The target is an HTH LytTR-type domain-containing protein from Flavobacteriaceae.

Target sequence: MTISGKNKSETLKIFESDFVFAKAQQNYVDVYYKTEIGIEQKTFRNTLSNIMKQLPKAWQVHRSYLVNLDYLTSLEGNARKRFMRISETEETIPISQVYYEALHKRLSN

Starting nanobody (VHH), numbered sequentially along the chain: QVQLVESGGGLVQVGGSLRLSCVVSGSVNSHSAMGWYRQAPGKRREMVADIGVAGRTTYAGSVKGRFTISRDNAKKTSYLQMNNVKPEDTGVYYCRLYPSDGYWGQGTQVTVSS

Modelled complex:
Amino acid sequence: MTISGKNKSETLKIFESDFVFAKAQQNYVDVYYKTEIGIEQKTFRNTLSNIMKQLPKAWQVHRSYLVNLDYLTSLEGNARKRFMRISETEETIPISQVYYEALHKRLSN
Amino acid sequence: QVQLVESGGGLVQVGGSLRLSCVVSGSVNSHSAMGWYRQAPGKRREMVADIGVAGRTTYAGSVKGRFTISRDNAKKTSYLQMNNVKPEDTGVYYCRLYPSDGYWGQGTQVTVSS
């Protein structure tokens, strides 16, 4: 699959299974993906919503985060602070309450 | 305070089948990845199979096509179906709960005999 920003010269070609997570910062989205040597990151000038449309395996868990659930290793925390851990990185990913119930139902089966 | 209890180990003949179970109890987070490891005498503990929270499975090459990991999230249980077992499958099988290195069961012995 191909991921691009609003600047068409910014492109990334990866397999769907290589997408790990994405993080929004203002007008930019950092996309993290698996390679032979580990996790790499590419930054796109775009919105999280537009990037998500290009990522078939993306699941939104926070207003600023998309995750490939295939990499999910644990859901942690409590009603005041929920987060997840994913394989391939030490980074924890916050889960907004707005997204938690749908995520929890998706994972309960 | 988390406990992992393996069961289903025992003696099995070459080419036979065995099903291992691992039940997680105690105060754990709602969802964690689970795995099975094994250790043969004189060897290091090695990964056999993992299953992610969303159900993705990963297998060691030596067991791919013969073993199947599954989970029942409602029962907090992981299963390892061992089919067409070989003498090299003999060892102590350990259940693991991610992400911590510290959450292991006590192990269940599997012995493959001719």
């Amino acid at each position: 699959m191909t991921i691009s920003g609003k600047n068409k010269s910014e492109t990334l070609k990866i397999f769907e299974s290589d997408f790990v997570f994405a993080k929004a910062q203002q007008n930019y989205v950092d996309v993290y993906y698996k390679t032979e040597i580990g996790i790499e990151q590419k930054t796109f000038r775009n919105t999280l919503s537009n990037i998500m449309k290009q990522l078939p395996k993306a699941w939104q868990v926070h207003r600023s985060y998309l995750v490939n659930l295939d990499y999910l290793t644990s859901l942690e925390g409590n009603a005041r602070k929920r987060f997840m851990r994913i394989s391939e990185t030490e980074e924890t990913i916050p889960i907004s309450q707005v997204y938690y119930e749908a995520l929890h139902k998706r994972l309960s089966n | 305070q988390v406990q992992l209890v393996e069961s289903g180990g025992g003696l099995v003949q070459v080419g036979g089948s065995l099903r291992l179970s691992c039940v997680v109890s105690g105060s754990v987070n709602s969802h964690s990845a689970m795995g099975w490891y094994r250790q043969a005498p004189g060897k290091r503990r090695e990964m056999v199979a993992d299953i992610g929270v969303a159900g993705r499975t990963t297998y060691a090459g030596s067991v791919k096509g013969r073993f199947t990991i599954s989970r029942d999230n409602a029962k907090k249980t992981s299963y390892l179906q061992m089919n067409n077992v070989k003498p090299e499958d003999t060892g102590v099988y350990y259940c693991r709960l991610y992400p911590s290195d510290g959450y292991w069961g006590q192990g269940t012995q599997v012995t493959v005999s001719s």

Every structure and outcome here comes from prediction, and none from a binding experiment.

## Mutant 1: position 32

S32N swaps a hydroxyl for an amide in the binder's CDR1. The starting design, our first parent, has no reliable pose, so Ser32 has no contacts to assign. Basically, S32N pushes predicted binding nowhere. Asn32 only grazes the target's Thr73 and Ser74, probably too lightly to anchor anything. The parent stays.

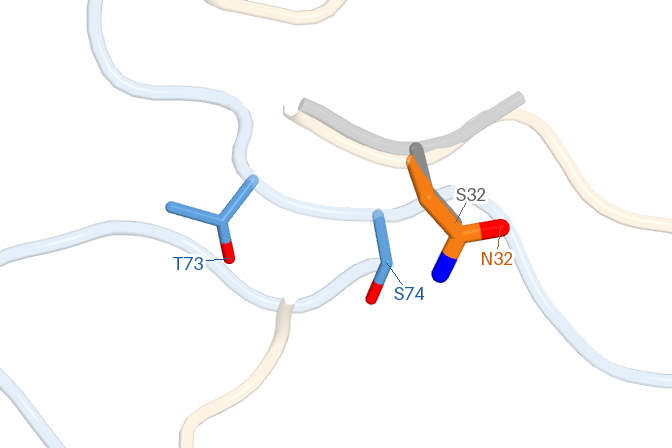
S32N near the target's Thr73 and Ser74, with the old side chain gray, the new one orange and target residues blue. Only one of the repeated predictions is pictured each time, with dashes for its possible hydrogen bonds; some don't hold up in repeat predictions, and the text doesn't count them.

## Mutant 2: position 30

S30V puts a branched hydrophobic residue in CDR1, where Ser30 likewise has no known partner. Predicted binding by the S30V variant resembles that of the parent. Val30 finds no lasting contact with the target, and the mutation is dropped.

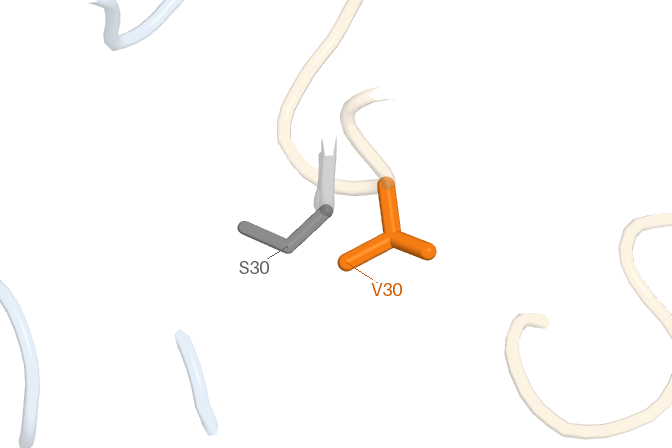
S30V, with the old binder laid onto the new pose and no target residue near enough to draw.

## Mutant 3: positions 52 and 54

G52L and A54L enlarge two tiny CDR2 residues, neither with assignable contacts. The pair is a large gain for predicted binding. Leu52 rests against the target's Tyr71 and Thr73, and Leu54 against its helical residues Leu69 and Leu107. Burying nonpolar surface plausibly gives the nanobody a foothold, although the credit cannot be divided between the leucines. This mutant becomes the parent.

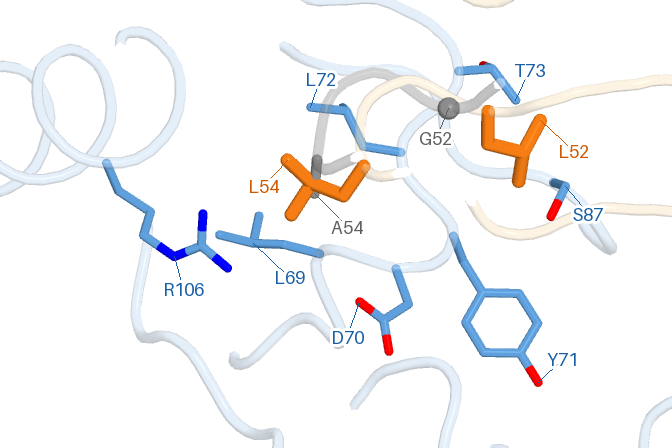
G52L and A54L near the target's Leu69, Tyr71 and Thr73.

## Mutant 4: positions 32, 52 and 54

S32E adds a charge where Ser32 brushes the target's Thr73 and Ser74. L52Y and L54F put rings in place of the leucines, which touch its Tyr71 and Thr73, and its Leu69 and Leu107, respectively. Basically, the trio pushes predicted binding sharply downward. No dependable pose remains. The rings may fit poorly, or the glutamate may be unwelcome. Both leucines stay.

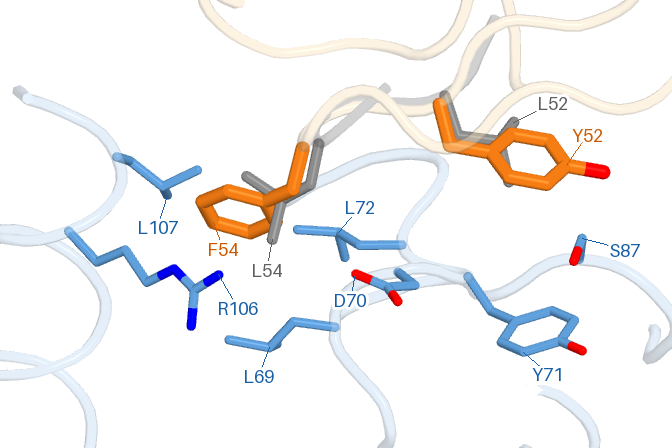
L52Y and L54F near the target's Leu69, Tyr71 and Leu107.

## Mutant 5: position 99

P99R alters CDR3, where Pro99 leans on the target's Glu76. Predicted binding by the P99R variant plainly surpasses that of the parent. Arg99 still lies against Glu76, and the binder's neighboring Ser100 now hydrogen-bonds to that glutamate through both backbone and side chain. Removing proline's constraint probably lets the loop settle. The positive charge may help too, though no salt bridge appears. P99R is carried forward.

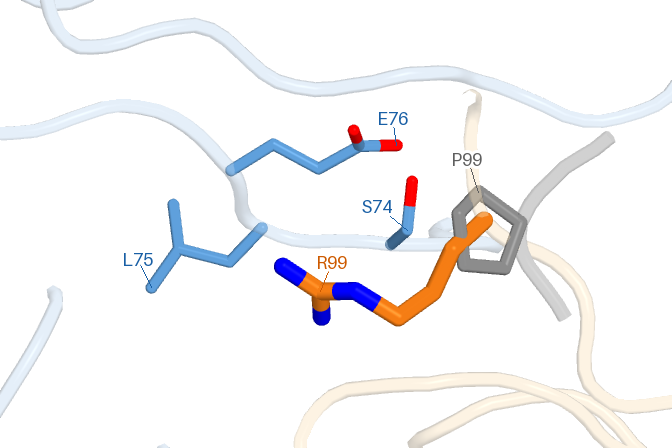
P99R beside the target's Ser74, Leu75 and Glu76.

## Mutant 6: positions 54 and 99

L54G removes the side chain touching the target's Leu69 and Leu107, while R99P restores proline beside its Glu76. The combination is a large loss for predicted binding. The model can no longer place the binder with confidence. Since mutant 3 holds a pose with Pro99, the missing leucine is the likelier cause. The parent stays.

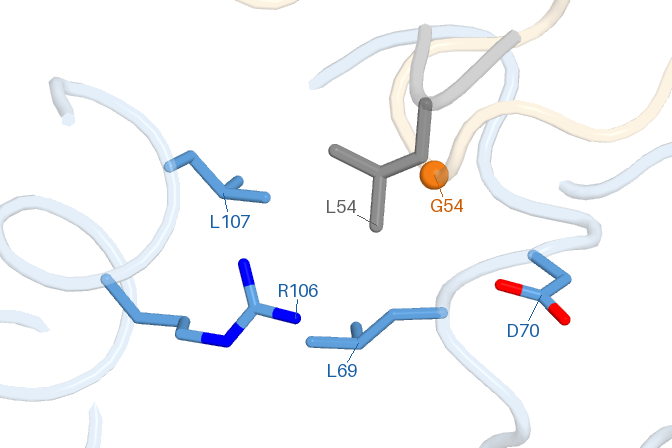
L54G near the target's Leu69 and Leu107.

## Mutant 7: position 56

R56K exchanges one basic CDR2 residue for another. Arg56 lies against the target's Asp70 and Tyr71, hydrogen-bonds to Tyr71, and sits near the like-charged Lys34. Basically, R56K pushes predicted binding nowhere. Lys56 still touches Tyr71 and remains near Lys34, but loses the hydrogen bond and the Asp70 contact, while the binder's Leu52 leaves the target's Thr73. Those contacts therefore seem dispensable. Arg56 is retained.

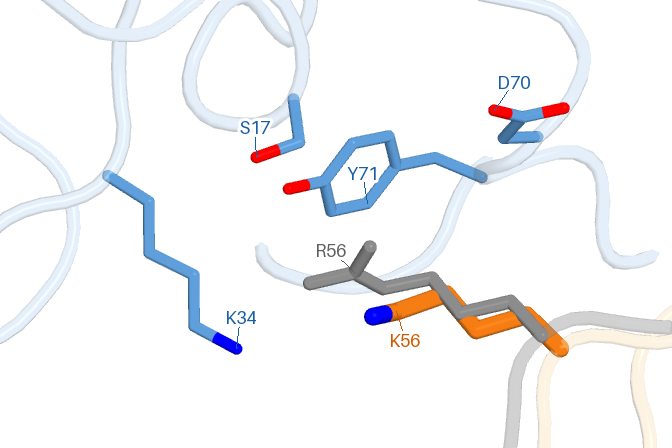
R56K near the target's Lys34, Asp70 and Tyr71.

## Mutant 8: positions 52, 53 and 56

L52N, V53S and R56S make CDR2 smaller and less hydrophobic. In the parent, Leu52 touches the target's Tyr71 and Thr73, and Arg56 its Asp70 and Tyr71. Val53 lies against the target's Leu72 and Thr73, with a backbone-to-backbone hydrogen bond to Leu72. Predicted binding by this variant trails far behind that of the parent. No reliable pose survives, perhaps because so much packing surface disappears at once. All three are discarded.

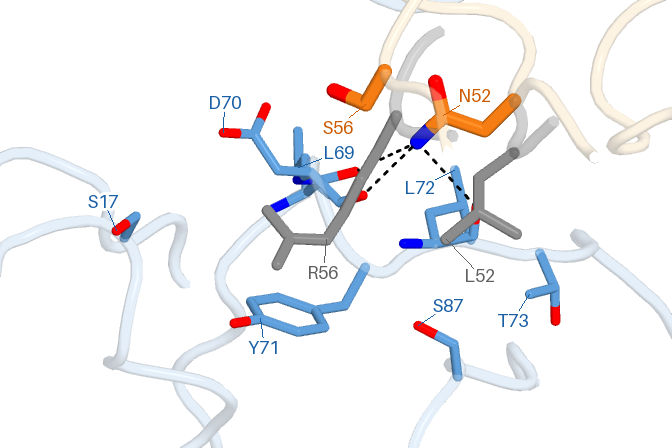
L52N and R56S near the target's Asp70, Tyr71 and Thr73.

## Mutant 9: positions 54 and 56

L54R puts a charge on the residue touching the target's Leu69 and Leu107, and R56V shortens the one against its Asp70 and Tyr71. Together they are a large loss for predicted binding. Arg54 touches Leu69 and Asp70 but leaves Leu107 and approaches the target's Arg106, while Val56 reaches only Asp70. The binder's Leu52 and Arg99 also lose contacts. Charge repulsion and poorer hydrophobic packing may both contribute. The parent stays.

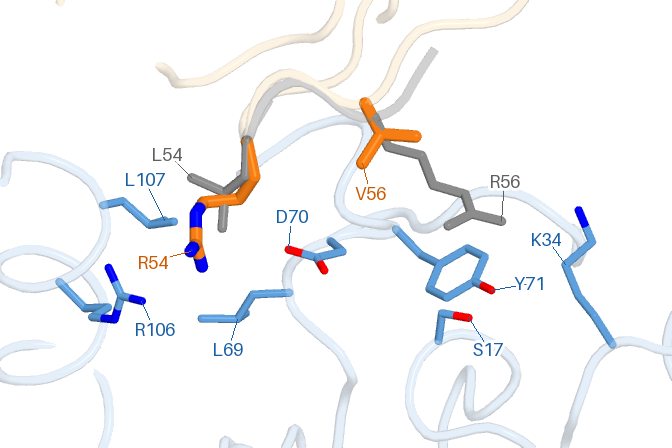
L54R and R56V near the target's Leu69, Asp70 and Arg106.

## Mutant 10: positions 29, 30 and 31

N29F, S30R and H31Y rewrite part of CDR1. Asn29 and Ser30 have no stable partners. His31 touches the target's Leu75 and Leu107, and its backbone hydrogen-bonds to that of Leu75. Basically, the three push predicted binding plainly upward.

Tyr31 preserves those contacts, adds packing against the target's His104, and hydrogen-bonds to His104 and Ser108. Arg30 rests on Ser108 and bonds to its backbone. Phe29 finds no steady partner, and Leu52 slips off the target's Thr73. Longer side chains reaching the target's last helix probably explain the gain, though no mutation is isolated. All three enter the parent.

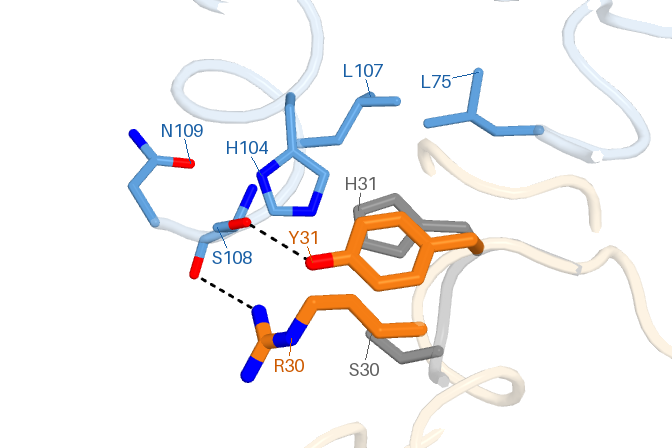
S30R and H31Y near the target's Leu75, His104, Leu107 and Ser108.

## Mutant 11: positions 32 and 33

S32I and A33V add branched side chains to CDR1. Ser32 skims the target's Thr73 and Ser74, while Ala33 sits against Thr73 and pairs with it backbone to backbone. Predicted binding by this variant falls far short of the parent's. The pose becomes unreliable. Backbone pairing requires a close approach, which extra bulk may obstruct. Neither mutation is kept.

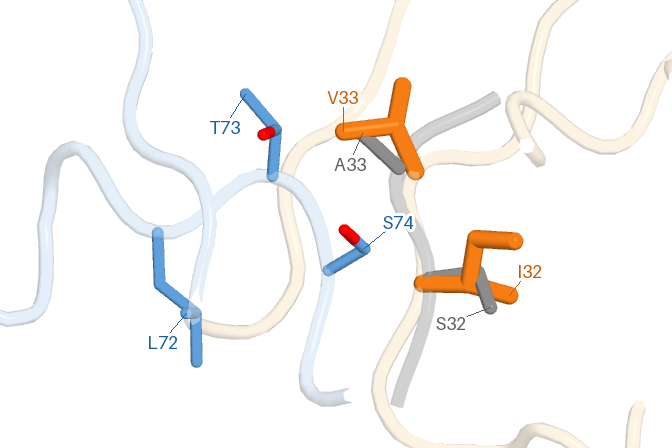
S32I and A33V near the target's Leu72, Thr73 and Ser74.

## Mutant 12: positions 31, 32 and 33

Y31V, S32V and A33V place three valines in a row. They replace Tyr31, which touches the target's Leu75, His104, Leu107 and Ser108, and the two small residues facing its Thr73. The set is a large loss for predicted binding. Again there is no trustworthy pose. Valine lacks tyrosine's reach and hydroxyl, but A33V is shared with mutant 11, so crowding is also possible. The parent stays.

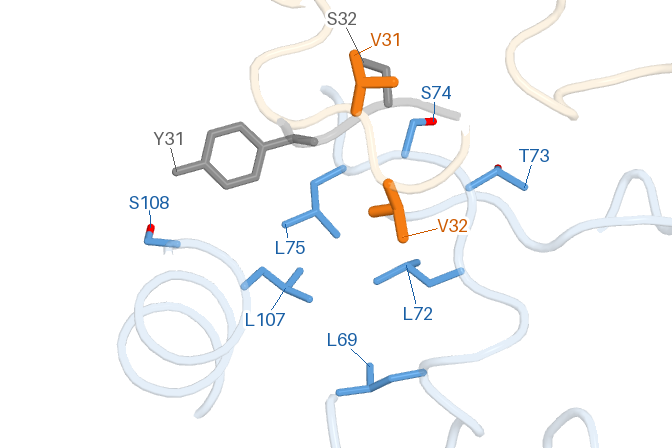
Y31V and S32V near the target's Thr73, Leu75 and Leu107.

## Mutant 13: position 54

L54N replaces the leucine against the target's Leu69 and Leu107 with a polar residue of similar size. Basically, L54N pushes predicted binding steeply downward. Asn54 abandons both leucines to touch and hydrogen-bond with the target's Asp70. The binder's Val53 and Arg56 lose their hydrogen bonds to the target's Leu72 and Tyr71. This single mutation isolates position 54, suggesting that its hydrophobic contact holds CDR2 in place. Leu54 stays.

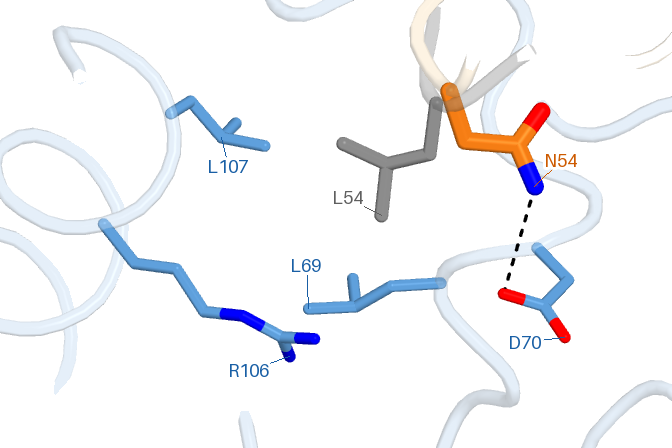
L54N near the target's Leu69, Asp70 and Leu107.

## Mutant 14: positions 98 and 100

Y98I and S100G trim CDR3. Tyr98 lightly touches the target's Thr73 and Ser74. Ser100 bonds to its Glu76 and Arg85 through the side chain, and to Glu76 through the backbone. Predicted binding by this variant is much like the parent's. Ile98 is just as peripheral, and Gly100 keeps only the backbone bond. The serine hydroxyl apparently adds little, perhaps because water can satisfy the same partners. The parent is unchanged.

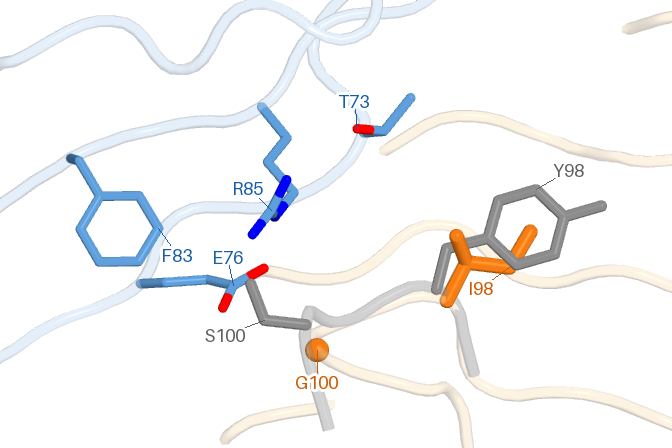
Y98I and S100G near the target's Thr73, Glu76 and Arg85.

## Mutant 15: positions 52 and 54

L52Q makes the residue against the target's Tyr71 polar, and L54W enlarges the one against its Leu69 and Leu107. The pair is a large loss for predicted binding. Gln52 trades Tyr71 for a hydrogen bond to the target's Thr73. Trp54 keeps both leucines and adds the target's Arg106, but the binder's Arg56 and Ser100 lose bonds to the target's Tyr71 and Arg85. Lost packing at 52 or excess bulk at 54 could be responsible. Both are dropped.

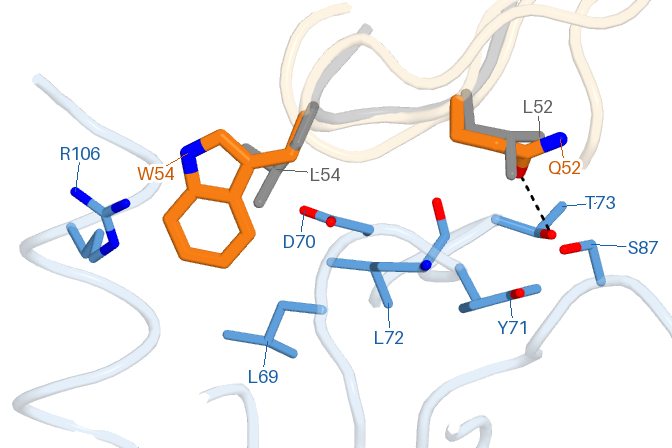
L52Q and L54W near the target's Leu69, Tyr71, Thr73 and Arg106.

## Mutant 16: positions 30 and 33

R30K changes the arginine bonded to the backbone of the target's Ser108, and A33W puts a bulky ring where Ala33 meets its Thr73. Basically, the two push predicted binding far downward. No convincing pose emerges. Earlier parents dock with serine at 30, so suspicion falls mainly on tryptophan crowding the backbone pairing. The parent stays.

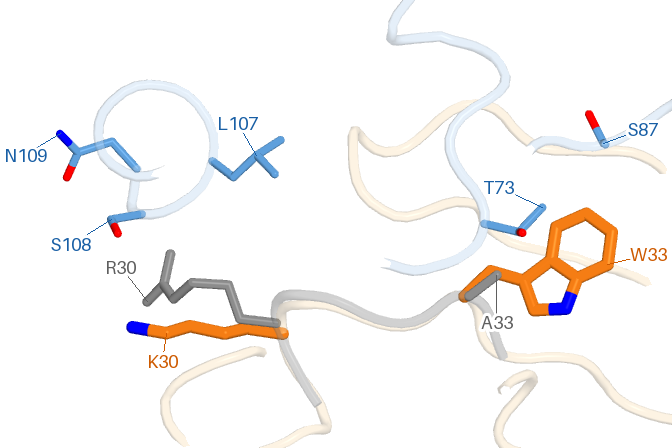
R30K and A33W near the target's Thr73 and Ser108.

## Mutant 17: positions 30, 52 and 99

R30G, L52I and R99Q alter all three loops. Arg30 engages the target's Ser108, Leu52 its Tyr71, and Arg99 its Glu76 and, by a hydrogen bond, its Leu75 backbone. Predicted binding by this variant lags far behind that of the parent. Gly30 merely brushes Leu75, Ile52 moves to the target's Asp70, and Gln99 keeps only Glu76. The binder's Phe29 now touches target residues 76 to 78, but its Tyr31, Val53 and Arg56 lose hydrogen bonds. The binder seems to shift, with no single mutation clearly responsible. None is kept.

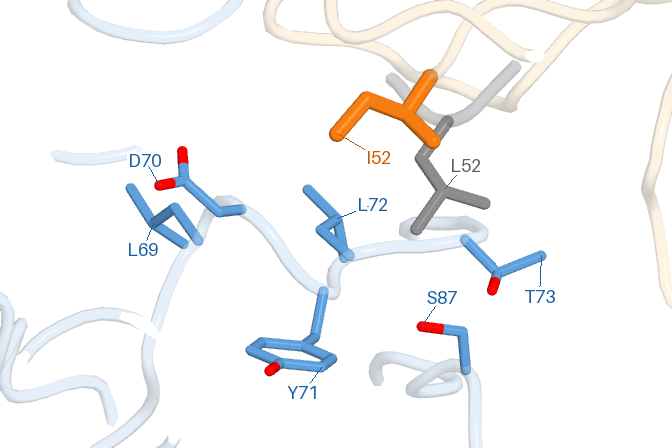
L52I near the target's Asp70, Tyr71 and Thr73.

## Mutant 18: positions 52, 56 and 99

L52F and R56N replace two residues lying against the target's Tyr71, and R99P replaces the arginine at its Leu75 and Glu76. The combination is a large loss for predicted binding. Phe52 turns to the target's Thr73 and Ser87, and Asn56 to its Asp70, so neither covers Tyr71. Pro99 still touches Glu76, but the binder's Ser100 loses both bonds to it, and Tyr31 leaves the target's His104. Proline probably constrains CDR3 again, compounding the lost packing. The parent stays.

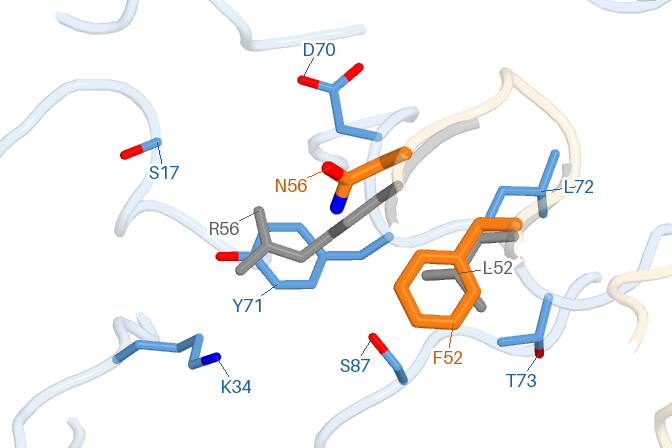
L52F and R56N near the target's Asp70, Tyr71, Thr73 and Ser87.

## What the predictions favor

The best design is mutant 10, which carries N29F, S30R, H31Y, G52L, A54L and P99R. It has a confidently modelled interface and is predicted to bind far better than the start.

Final sequence: QVQLVESGGGLVQVGGSLRLSCVVSGSVFRYSAMGWYRQAPGKRREMVADILVLGRTTYAGSVKGRFTISRDNAKKTSYLQMNNVKPEDTGVYYCRLYRSDGYWGQGTQVTVSS

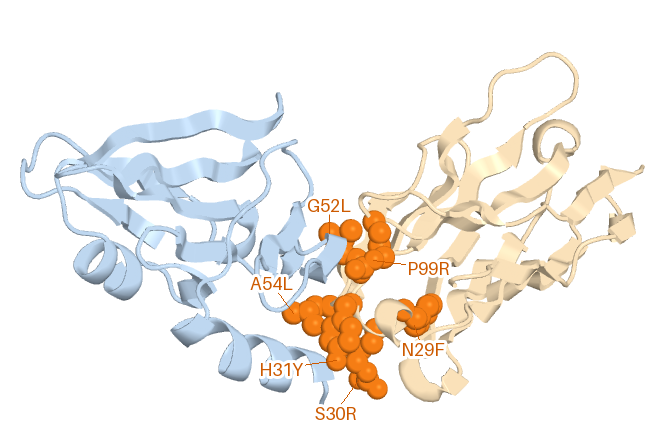
The final complex, with the target pale blue, the binder pale orange and side chains that differ from the start as orange spheres.

The predictions favor a binder whose backbone, at positions 31, 33 and 53, pairs with the target's Leu75, Thr73 and Leu72, with moderately sized hydrophobic residues alongside. The clearest preference is leucine at binder position 54, against the target's Leu69 and Leu107. Leucine at 52 covers the target's Tyr71, and valine at 53 lies against its Leu72 and Thr73.

In CDR1, the favored combination has tyrosine at 31 and arginine at 30 reaching the target helix around His104 and Ser108, with a small alanine at 33. In CDR3, arginine at 99 is preferred to proline, apparently letting the backbone at 100 bond to the target's Glu76. Lysine serves about as well as arginine at 56, and the side chains at 98 and 100 seem less demanding.

Avoid a polar residue at 54. Be wary also of bulk at 33, aromatic rings at 52 or 54, polar residues at 52, and positive charge beside the target's Arg106, although these appear only in combinations. In these predictions, a new hydrogen bond does not make up for lost leucine packing.